Client: What is the target?

Consultant: A nuclear transport factor 2 family protein from Nocardioides, possibly just one domain of it. The site combines a helical face with neighbouring strands.

Client: The target sequence is: MGQQAEIERRVARLYAEYARAVDDGDLVALRAMVADDVVITRGGETFPGVEEFMAVYQGVVDAGVPCQHAVTGLLVDATPGGGLRVRAYFRALFFDATGTRLVVGRYDDDLVEVDGHLRFAHKRNLVERVVALPASSI

The starting nanobody, numbered sequentially along its chain, is: EVQLVESGGGLVQPGGSLRLSCVGSGRISASYIWGWYRQAPGQEPEFLARIFYTGSTNYADSVKGRFTISRDLAKSTVYLQMDYLKPEDTAVYYCNAFEFLTGESAWGQGTQVTVSS

This is the structural model for those sequences.
Amino acid sequence: MGQQAEIERRVARLYAEYARAVDDGDLVALRAMVADDVVITRGGETFPGVEEFMAVYQGVVDAGVPCQHAVTGLLVDATPGGGLRVRAYFRALFFDATGTRLVVGRYDDDLVEVDGHLRFAHKRNLVERVVALPASSI
Amino acid sequence: EVQLVESGGGLVQPGGSLRLSCVGSGRISASYIWGWYRQAPGQEPEFLARIFYTGSTNYADSVKGRFTISRDLAKSTVYLQMDYLKPEDTAVYYCNAFEFLTGESAWGQGTQVTVSS
Repeated sequence: MGQQAEIERRVARLYAEYARAVDDGDLVALRAMVADDVVITRGGETFPGVEEFMAVYQGVVDAGVPCQHAVTGLLVDATPGGGLRVRAYFRALFFDATGTRLVVGRYDDDLVEVDGHLRFAHKRNLVERVVALPASSI
Repeated sequence: EVQLVESGGGLVQPGGSLRLSCVGSGRISASYIWGWYRQAPGQEPEFLARIFYTGSTNYADSVKGRFTISRDLAKSTVYLQMDYLKPEDTAVYYCNAFEFLTGESAWGQGTQVTVSS
């Protein structure tokens, strides 16, 4: 019981740090959050390995669209291999000059522990909706 | 909106080479990941190659060593050099631009490649 609560707290912190790192374009922090053999899946596309993971997020940073991610509804389950499965909802706003996009979806991620730190082993970003909104006034 | 146009397909003998081109127009950003796929009749689409903004590439095992993806950013163009072509490479080849931010893809209309004696 106490061990589960501690794991959930560590997971919640990781996801808060992830959301901030993406929003701030902090590629160093993002690199530190992933296993060496990380896989990211989004929109039916799979990007294996840390080199592709970093190339994806470099592209997000270089696109230069201000954004804010919110992560909610974290559920943490142990896996048979000793890692963790995390399910969550996400919402991300992308404030493009011509209009705002609200991207709504779920994370269904695998975490492992490396040298006492939780790291993403497989990040599955299931996009469920993209909602077009007017450009922001500020 | 991104629009893609493939070209360079055609009929080629086994062991020959072709170079496909894909010209993009519209809003293309650094978050787009470019790729090539193919589909033979009655089969599911097959991933072949992709190139990231960083220049990093990845290839399907079936084409590694024979196909090379490259780009010219100034022309908004991605290429697929196909060498040592085999009859089993016969398919419609599609260019893809995947926007990671939204999870959405843009696809070209395809270009036919036929490898036959």

Consultant: All structures and binding effects here are computed, not measured. Each candidate is compared with the incumbent, the best design so far.

Client: In CDR2, T54 touches target Q58, while S56 has no steady partner. What is the expected outcome of T54I with S56V?

Consultant: Probably improved binding, making this the incumbent. I54 packs against target A55 and Q58, and the new valine against E51 and A55. Covering the helix with nonpolar side chains likely helps.

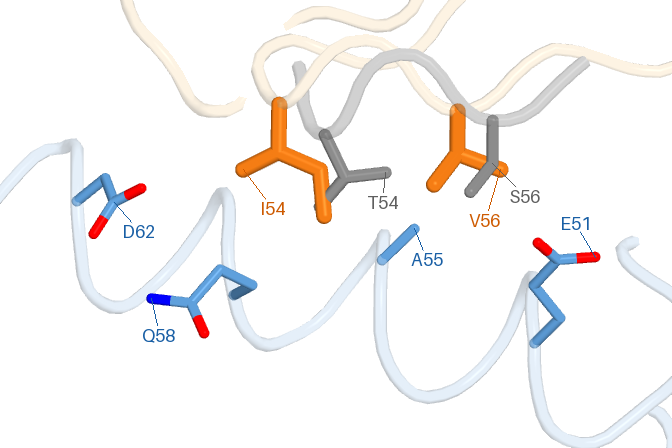
T54I and S56V near target E51, A55 and Q58, with old side chains gray, new ones orange and target residues blue. Only one of the repeated predictions is pictured each time, with dashes for its possible hydrogen bonds; the text follows the consensus of the predictions, so the two can differ.

Client: In CDR1, A30 meets target G59, D62 and A63, and S31 grazes G59 and A63. Should I expect A30W with S31T to change binding?

Consultant: Yes, for the worse, by prediction. W30 reaches target V60, A63, V65 and F94, while T31 has no steady contact. Binder R50 loses its hydrogen bond to target T46, so the added bulk may shift the nanobody.

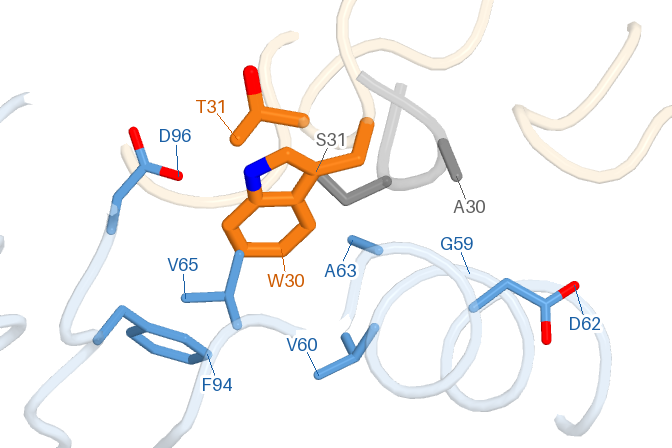
A30W and S31T with target V60, A63, V65 and F94.

Client: From the same starting contacts, is A30K with S31I favourable?

Consultant: No, it is predicted to be unfavourable. K30 lies against target D62 and A63 without a salt bridge. I31 touches target V60, which binder F100 loses. This spot seems to suit small residues.

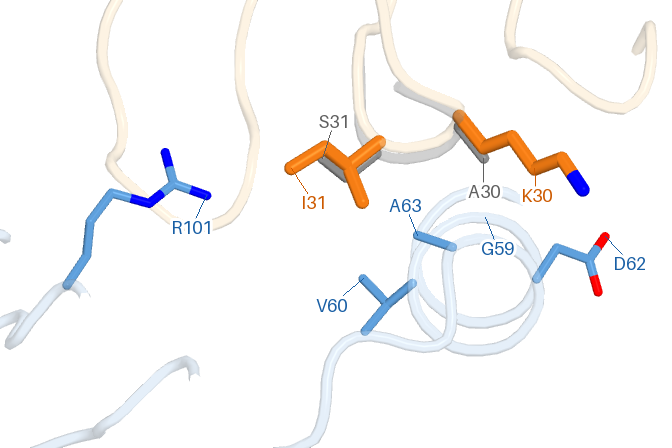
A30K and S31I with target V60, D62 and A63.

Client: In CDR3, L101 hydrogen-bonds through its backbone to target R42 and touches V60 and F94. G103 skims target R42, G43 and V127. What is expected of L101I with G103A?

Consultant: Probably improved binding, and both swaps carry forward. I101 keeps R42 and F94 but loses V60, while A103 settles against target V127. Both residues may also restrain the loop, though their contributions cannot be separated.

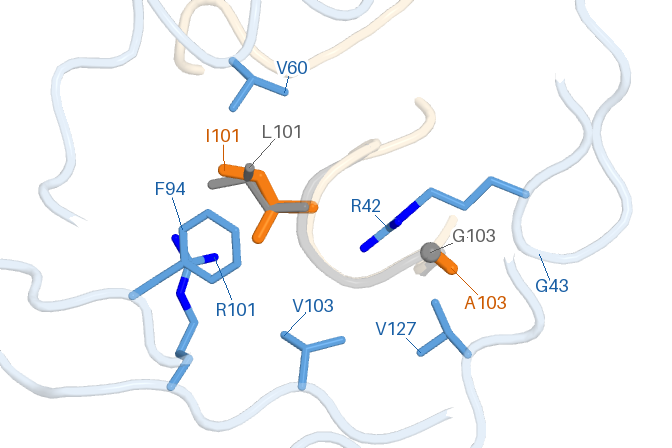
L101I and G103A with target R42, V60, F94 and V127.

Client: Binder F52 rests on target F47, E52, A55 and V56, and N58 hydrogen-bonds to that E52. Should I expect F52H with N58A to leave binding intact?

Consultant: Expect a change for the better, giving a new incumbent. H52 loses target V56 but takes over hydrogen bonding to E52, which A58 only brushes. Histidine offers both a ring and a polar group, yet the gain could come from either swap.

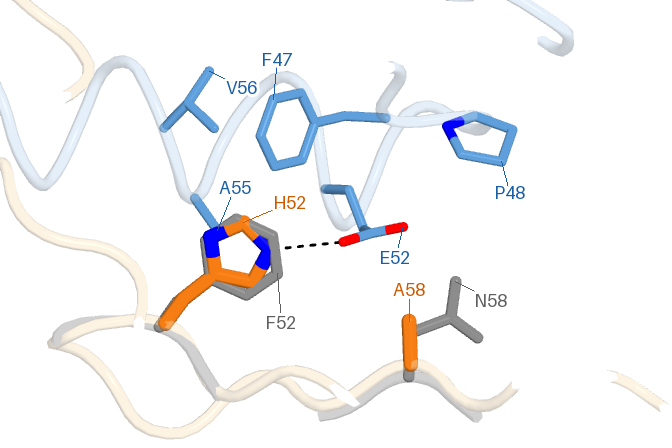
F52H and N58A with target F47, E52, A55 and V56.

Client: Binder R50 forms a salt bridge with target E52, hydrogen-bonds to the T46 backbone and lies against F47. T102 touches target V130. Is R50L with T102P favourable?

Consultant: No, strongly unfavourable in the predictions, with no reliable binding pose. Leucine cannot make arginine's polar bonds, and proline may distort CDR3.

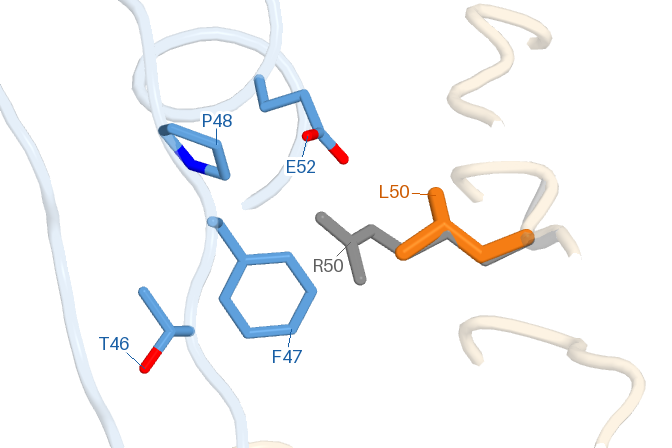
R50L overlaid on the incumbent's pose, with target T46, F47 and E52.

Client: Binder I54 covers target A55 and Q58, and binder V56 covers E51 and A55. What is the expected outcome of I54S with V56I?

Consultant: Probably unchanged binding, so the incumbent stays. S54 hardly reaches target A55, while I56 keeps valine's partners. Nonpolar packing may matter more at 56 than at 54.

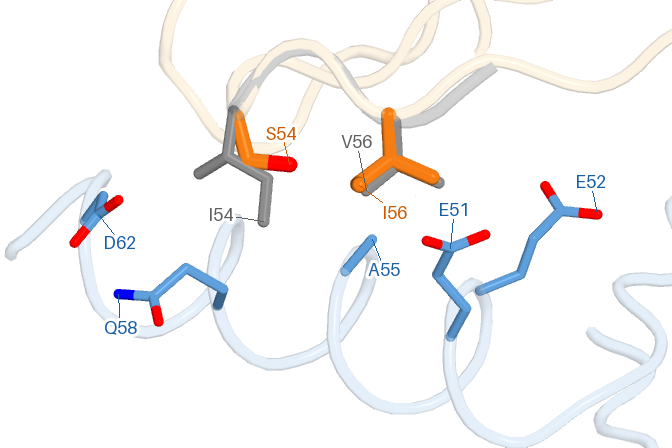
V56I and I54S with target E51, A55 and Q58.

Client: Binder Y53 grazes target D62, beside I54 on A55 and Q58. Should I expect Y53D with I54D to change binding?

Consultant: Yes, it is modelled as far worse, and no dependable pose emerges. Two added negative charges are probably repelled by a helix carrying E51, E52 and D62.

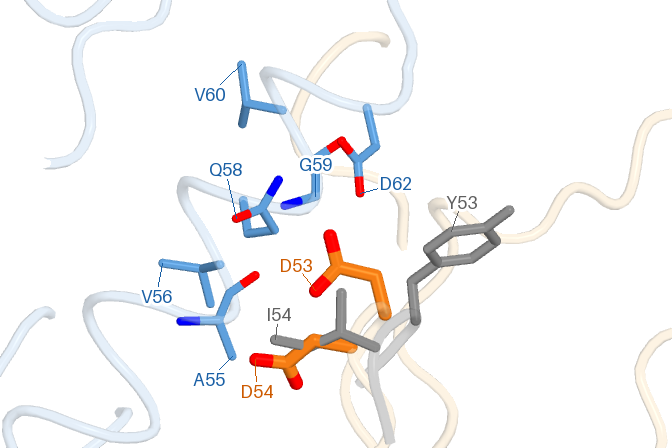
I54D and Y53D overlaid on the incumbent's pose, with target A55, Q58 and D62.

Client: Binder R50 and H52 both contact target F47 and E52. Is R50L with H52I favourable?

Consultant: No, predicted binding is far worse. The nanobody adopts another pose, with L50 on target V130 and I52 on V127 and E128. Removing both polar partners of target E52 likely undoes the original anchor.

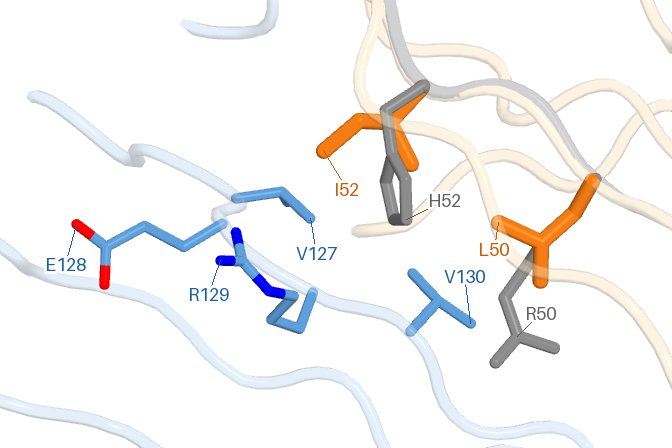
H52I and R50L with target V127, E128 and V130, the old binder overlaid on the new pose.

Client: Binder F100 nestles among target I40, R42, F47, V56 and V60, with a backbone bond to R42. R50 holds target T46, F47 and E52. What is expected of R50Y with F100Y?

Consultant: Probably greatly diminished binding, without a convincing pose. Losing the salt bridge is a plausible cause, though this pair alone cannot show it.

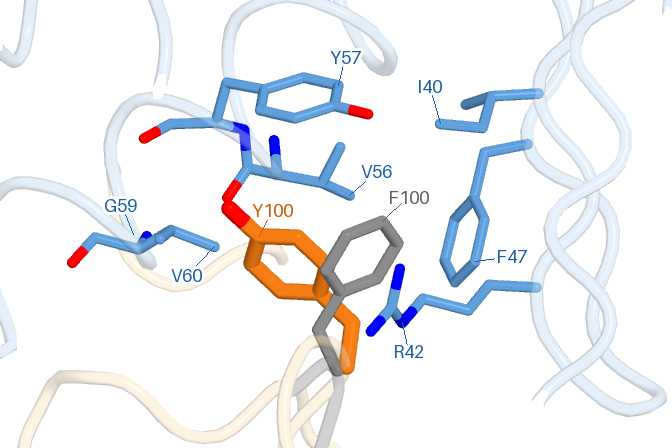
F100Y overlaid on the incumbent's pose, with target I40, R42, F47 and V56.

Client: Binder Y53 and E104 only skim target D62 and V130, respectively. Should I expect Y53R with E104I to leave binding intact?

Consultant: Yes, about intact by prediction, so neither is kept. R53 finds no steady partner and I104 still just brushes V130. Both positions seem peripheral.

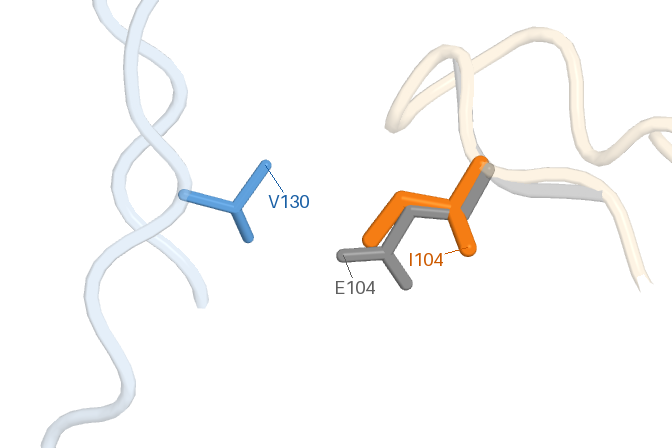
E104I with target V130.

Client: Binder I33 touches target F47, and I101 contacts R42 and F94. Is I33F with I101L favourable?

Consultant: No, markedly unfavourable as modelled. L101 regains target V60. F33 still meets target F47, but binder F98 loses it. Since earlier incumbents carry leucine at 101, crowding by F33 is the likelier cause.

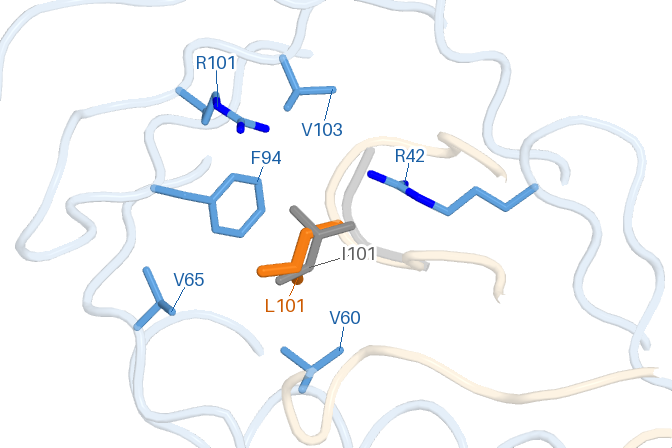
I101L with target R42, V60 and F94.

Client: With R50 bonded to target T46 and E52, and F100 in its hydrophobic pocket, what is expected of R50Q with F100T?

Consultant: Probably much diminished binding. The pose changes: Q50 hydrogen-bonds to the backbone of target V130, and T100 touches V127. Glutamine lacks the charge and threonine the bulk, so both anchors are likely lost.

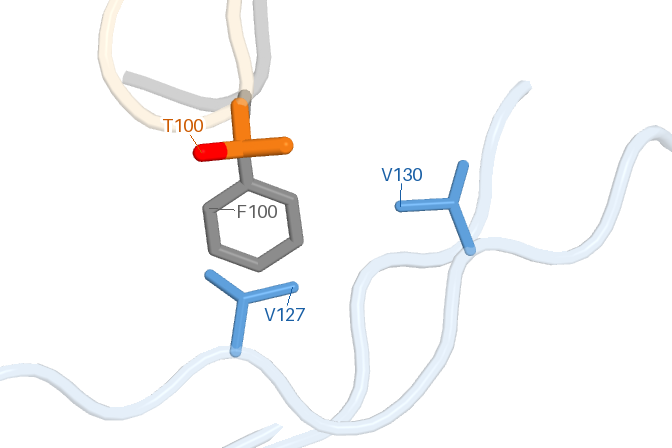
F100T with target V127 and V130, the old binder overlaid on the new pose.

Client: Binder I33 and F98 share target F47, and F98 also meets E45. Should I expect I33Y with F98Y to change binding?

Consultant: Yes, expect it to be far worse. Y33 keeps target F47, but Y98 merely grazes R42, and binder F100 loses F47 too. Again a ring at 33 may crowd its neighbours, although the hydroxyl at 98 could contribute.

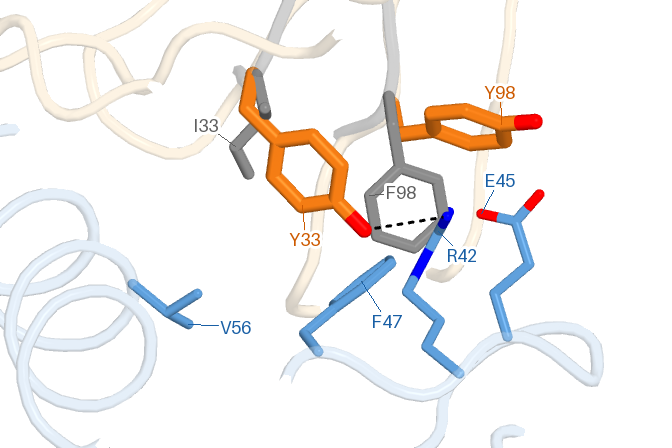
F98Y and I33Y with target R42, E45 and F47.

Client: Binder I54 sits on target A55 and Q58, while E99 has no steady partner. Is I54N with E99D favourable?

Consultant: Neutral in the predictions, so the incumbent stands. N54 keeps only A55, and D99 gains a salt bridge to target R101. The contacts don't reveal whether these changes cancel or simply matter little.

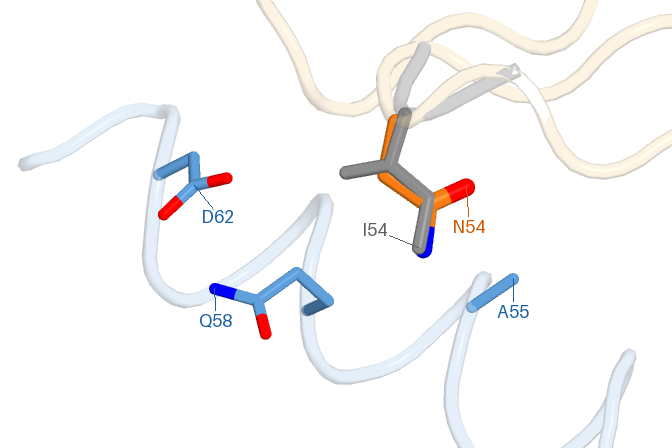
I54N with target A55, Q58 and D62.

Client: F100 fills the pocket beside target R42, and T102 touches V130. What is the expected outcome of F100Y with T102I?

Consultant: Probably unchanged binding, and neither carries forward. Y100 loses target I40 but keeps the other pocket contacts, while I102 adds target R101. Tyrosine appears tolerated, which points to R50Y as the problem in the earlier pair.

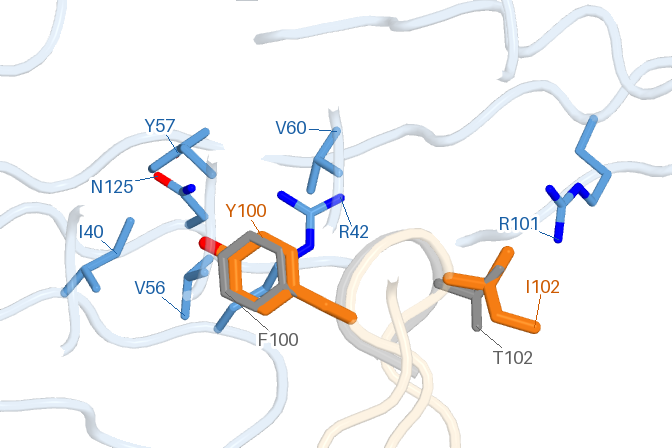
F100Y and T102I with target I40, R42, V56, V60 and R101.

Client: Binder S29 brushes target A63. H52 meets target F47 and A55 and hydrogen-bonds to E52. Should I expect S29T with H52F to leave binding intact?

Consultant: Yes, roughly intact as computed. T29 still only brushes A63. F52 gives up the hydrogen bond but regains target V56, and R50 recovers a salt bridge to target E45. Either ring seems to serve, so N58A may explain the earlier gain.

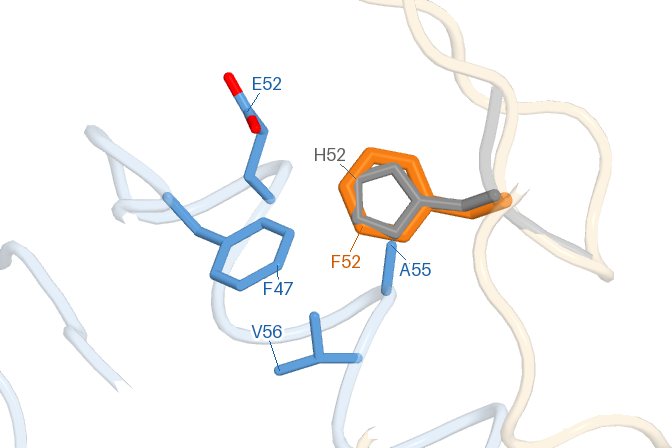
H52F with target F47, E52, A55 and V56.

Client: Which design comes out best overall?

Consultant: The one carrying F52H, T54I, S56V, N58A, L101I and G103A. Its predicted binding is far better than the start's, with a confidently modelled interface.

Its sequence is: EVQLVESGGGLVQPGGSLRLSCVGSGRISASYIWGWYRQAPGQEPEFLARIHYIGVTAYADSVKGRFTISRDLAKSTVYLQMDYLKPEDTAVYYCNAFEFITAESAWGQGTQVTVSS

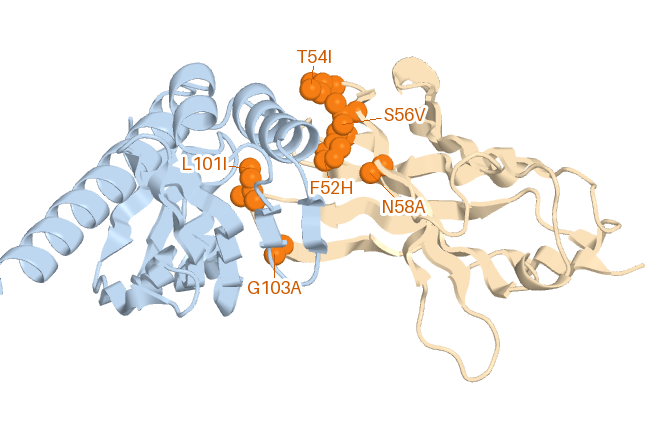
The final complex, target pale blue and binder pale orange, with changed side chains as orange spheres.

Client: What does this target want from a binder?

Consultant: The predictions favour arginine at binder position 50, pairing with target E52 and the T46 backbone. Every candidate replacing it fares far worse, though each includes another swap. They also favour phenylalanine or tyrosine at 100, in the pocket lined by target R42, F47, V56 and V60, with backbone bonds from binder 100 and 101 to R42.

Around target F47, they favour binder I33, F98 and histidine or phenylalanine at 52. Valine or isoleucine at binder 56 suits the helix, and the best design has alanine at 58 and 103 and isoleucine at 101. Position 54 is more forgiving.

They disfavour bulk at binder 30 and 31, aromatic rings at 33, and paired acidic residues at 53 and 54 facing the acidic helix.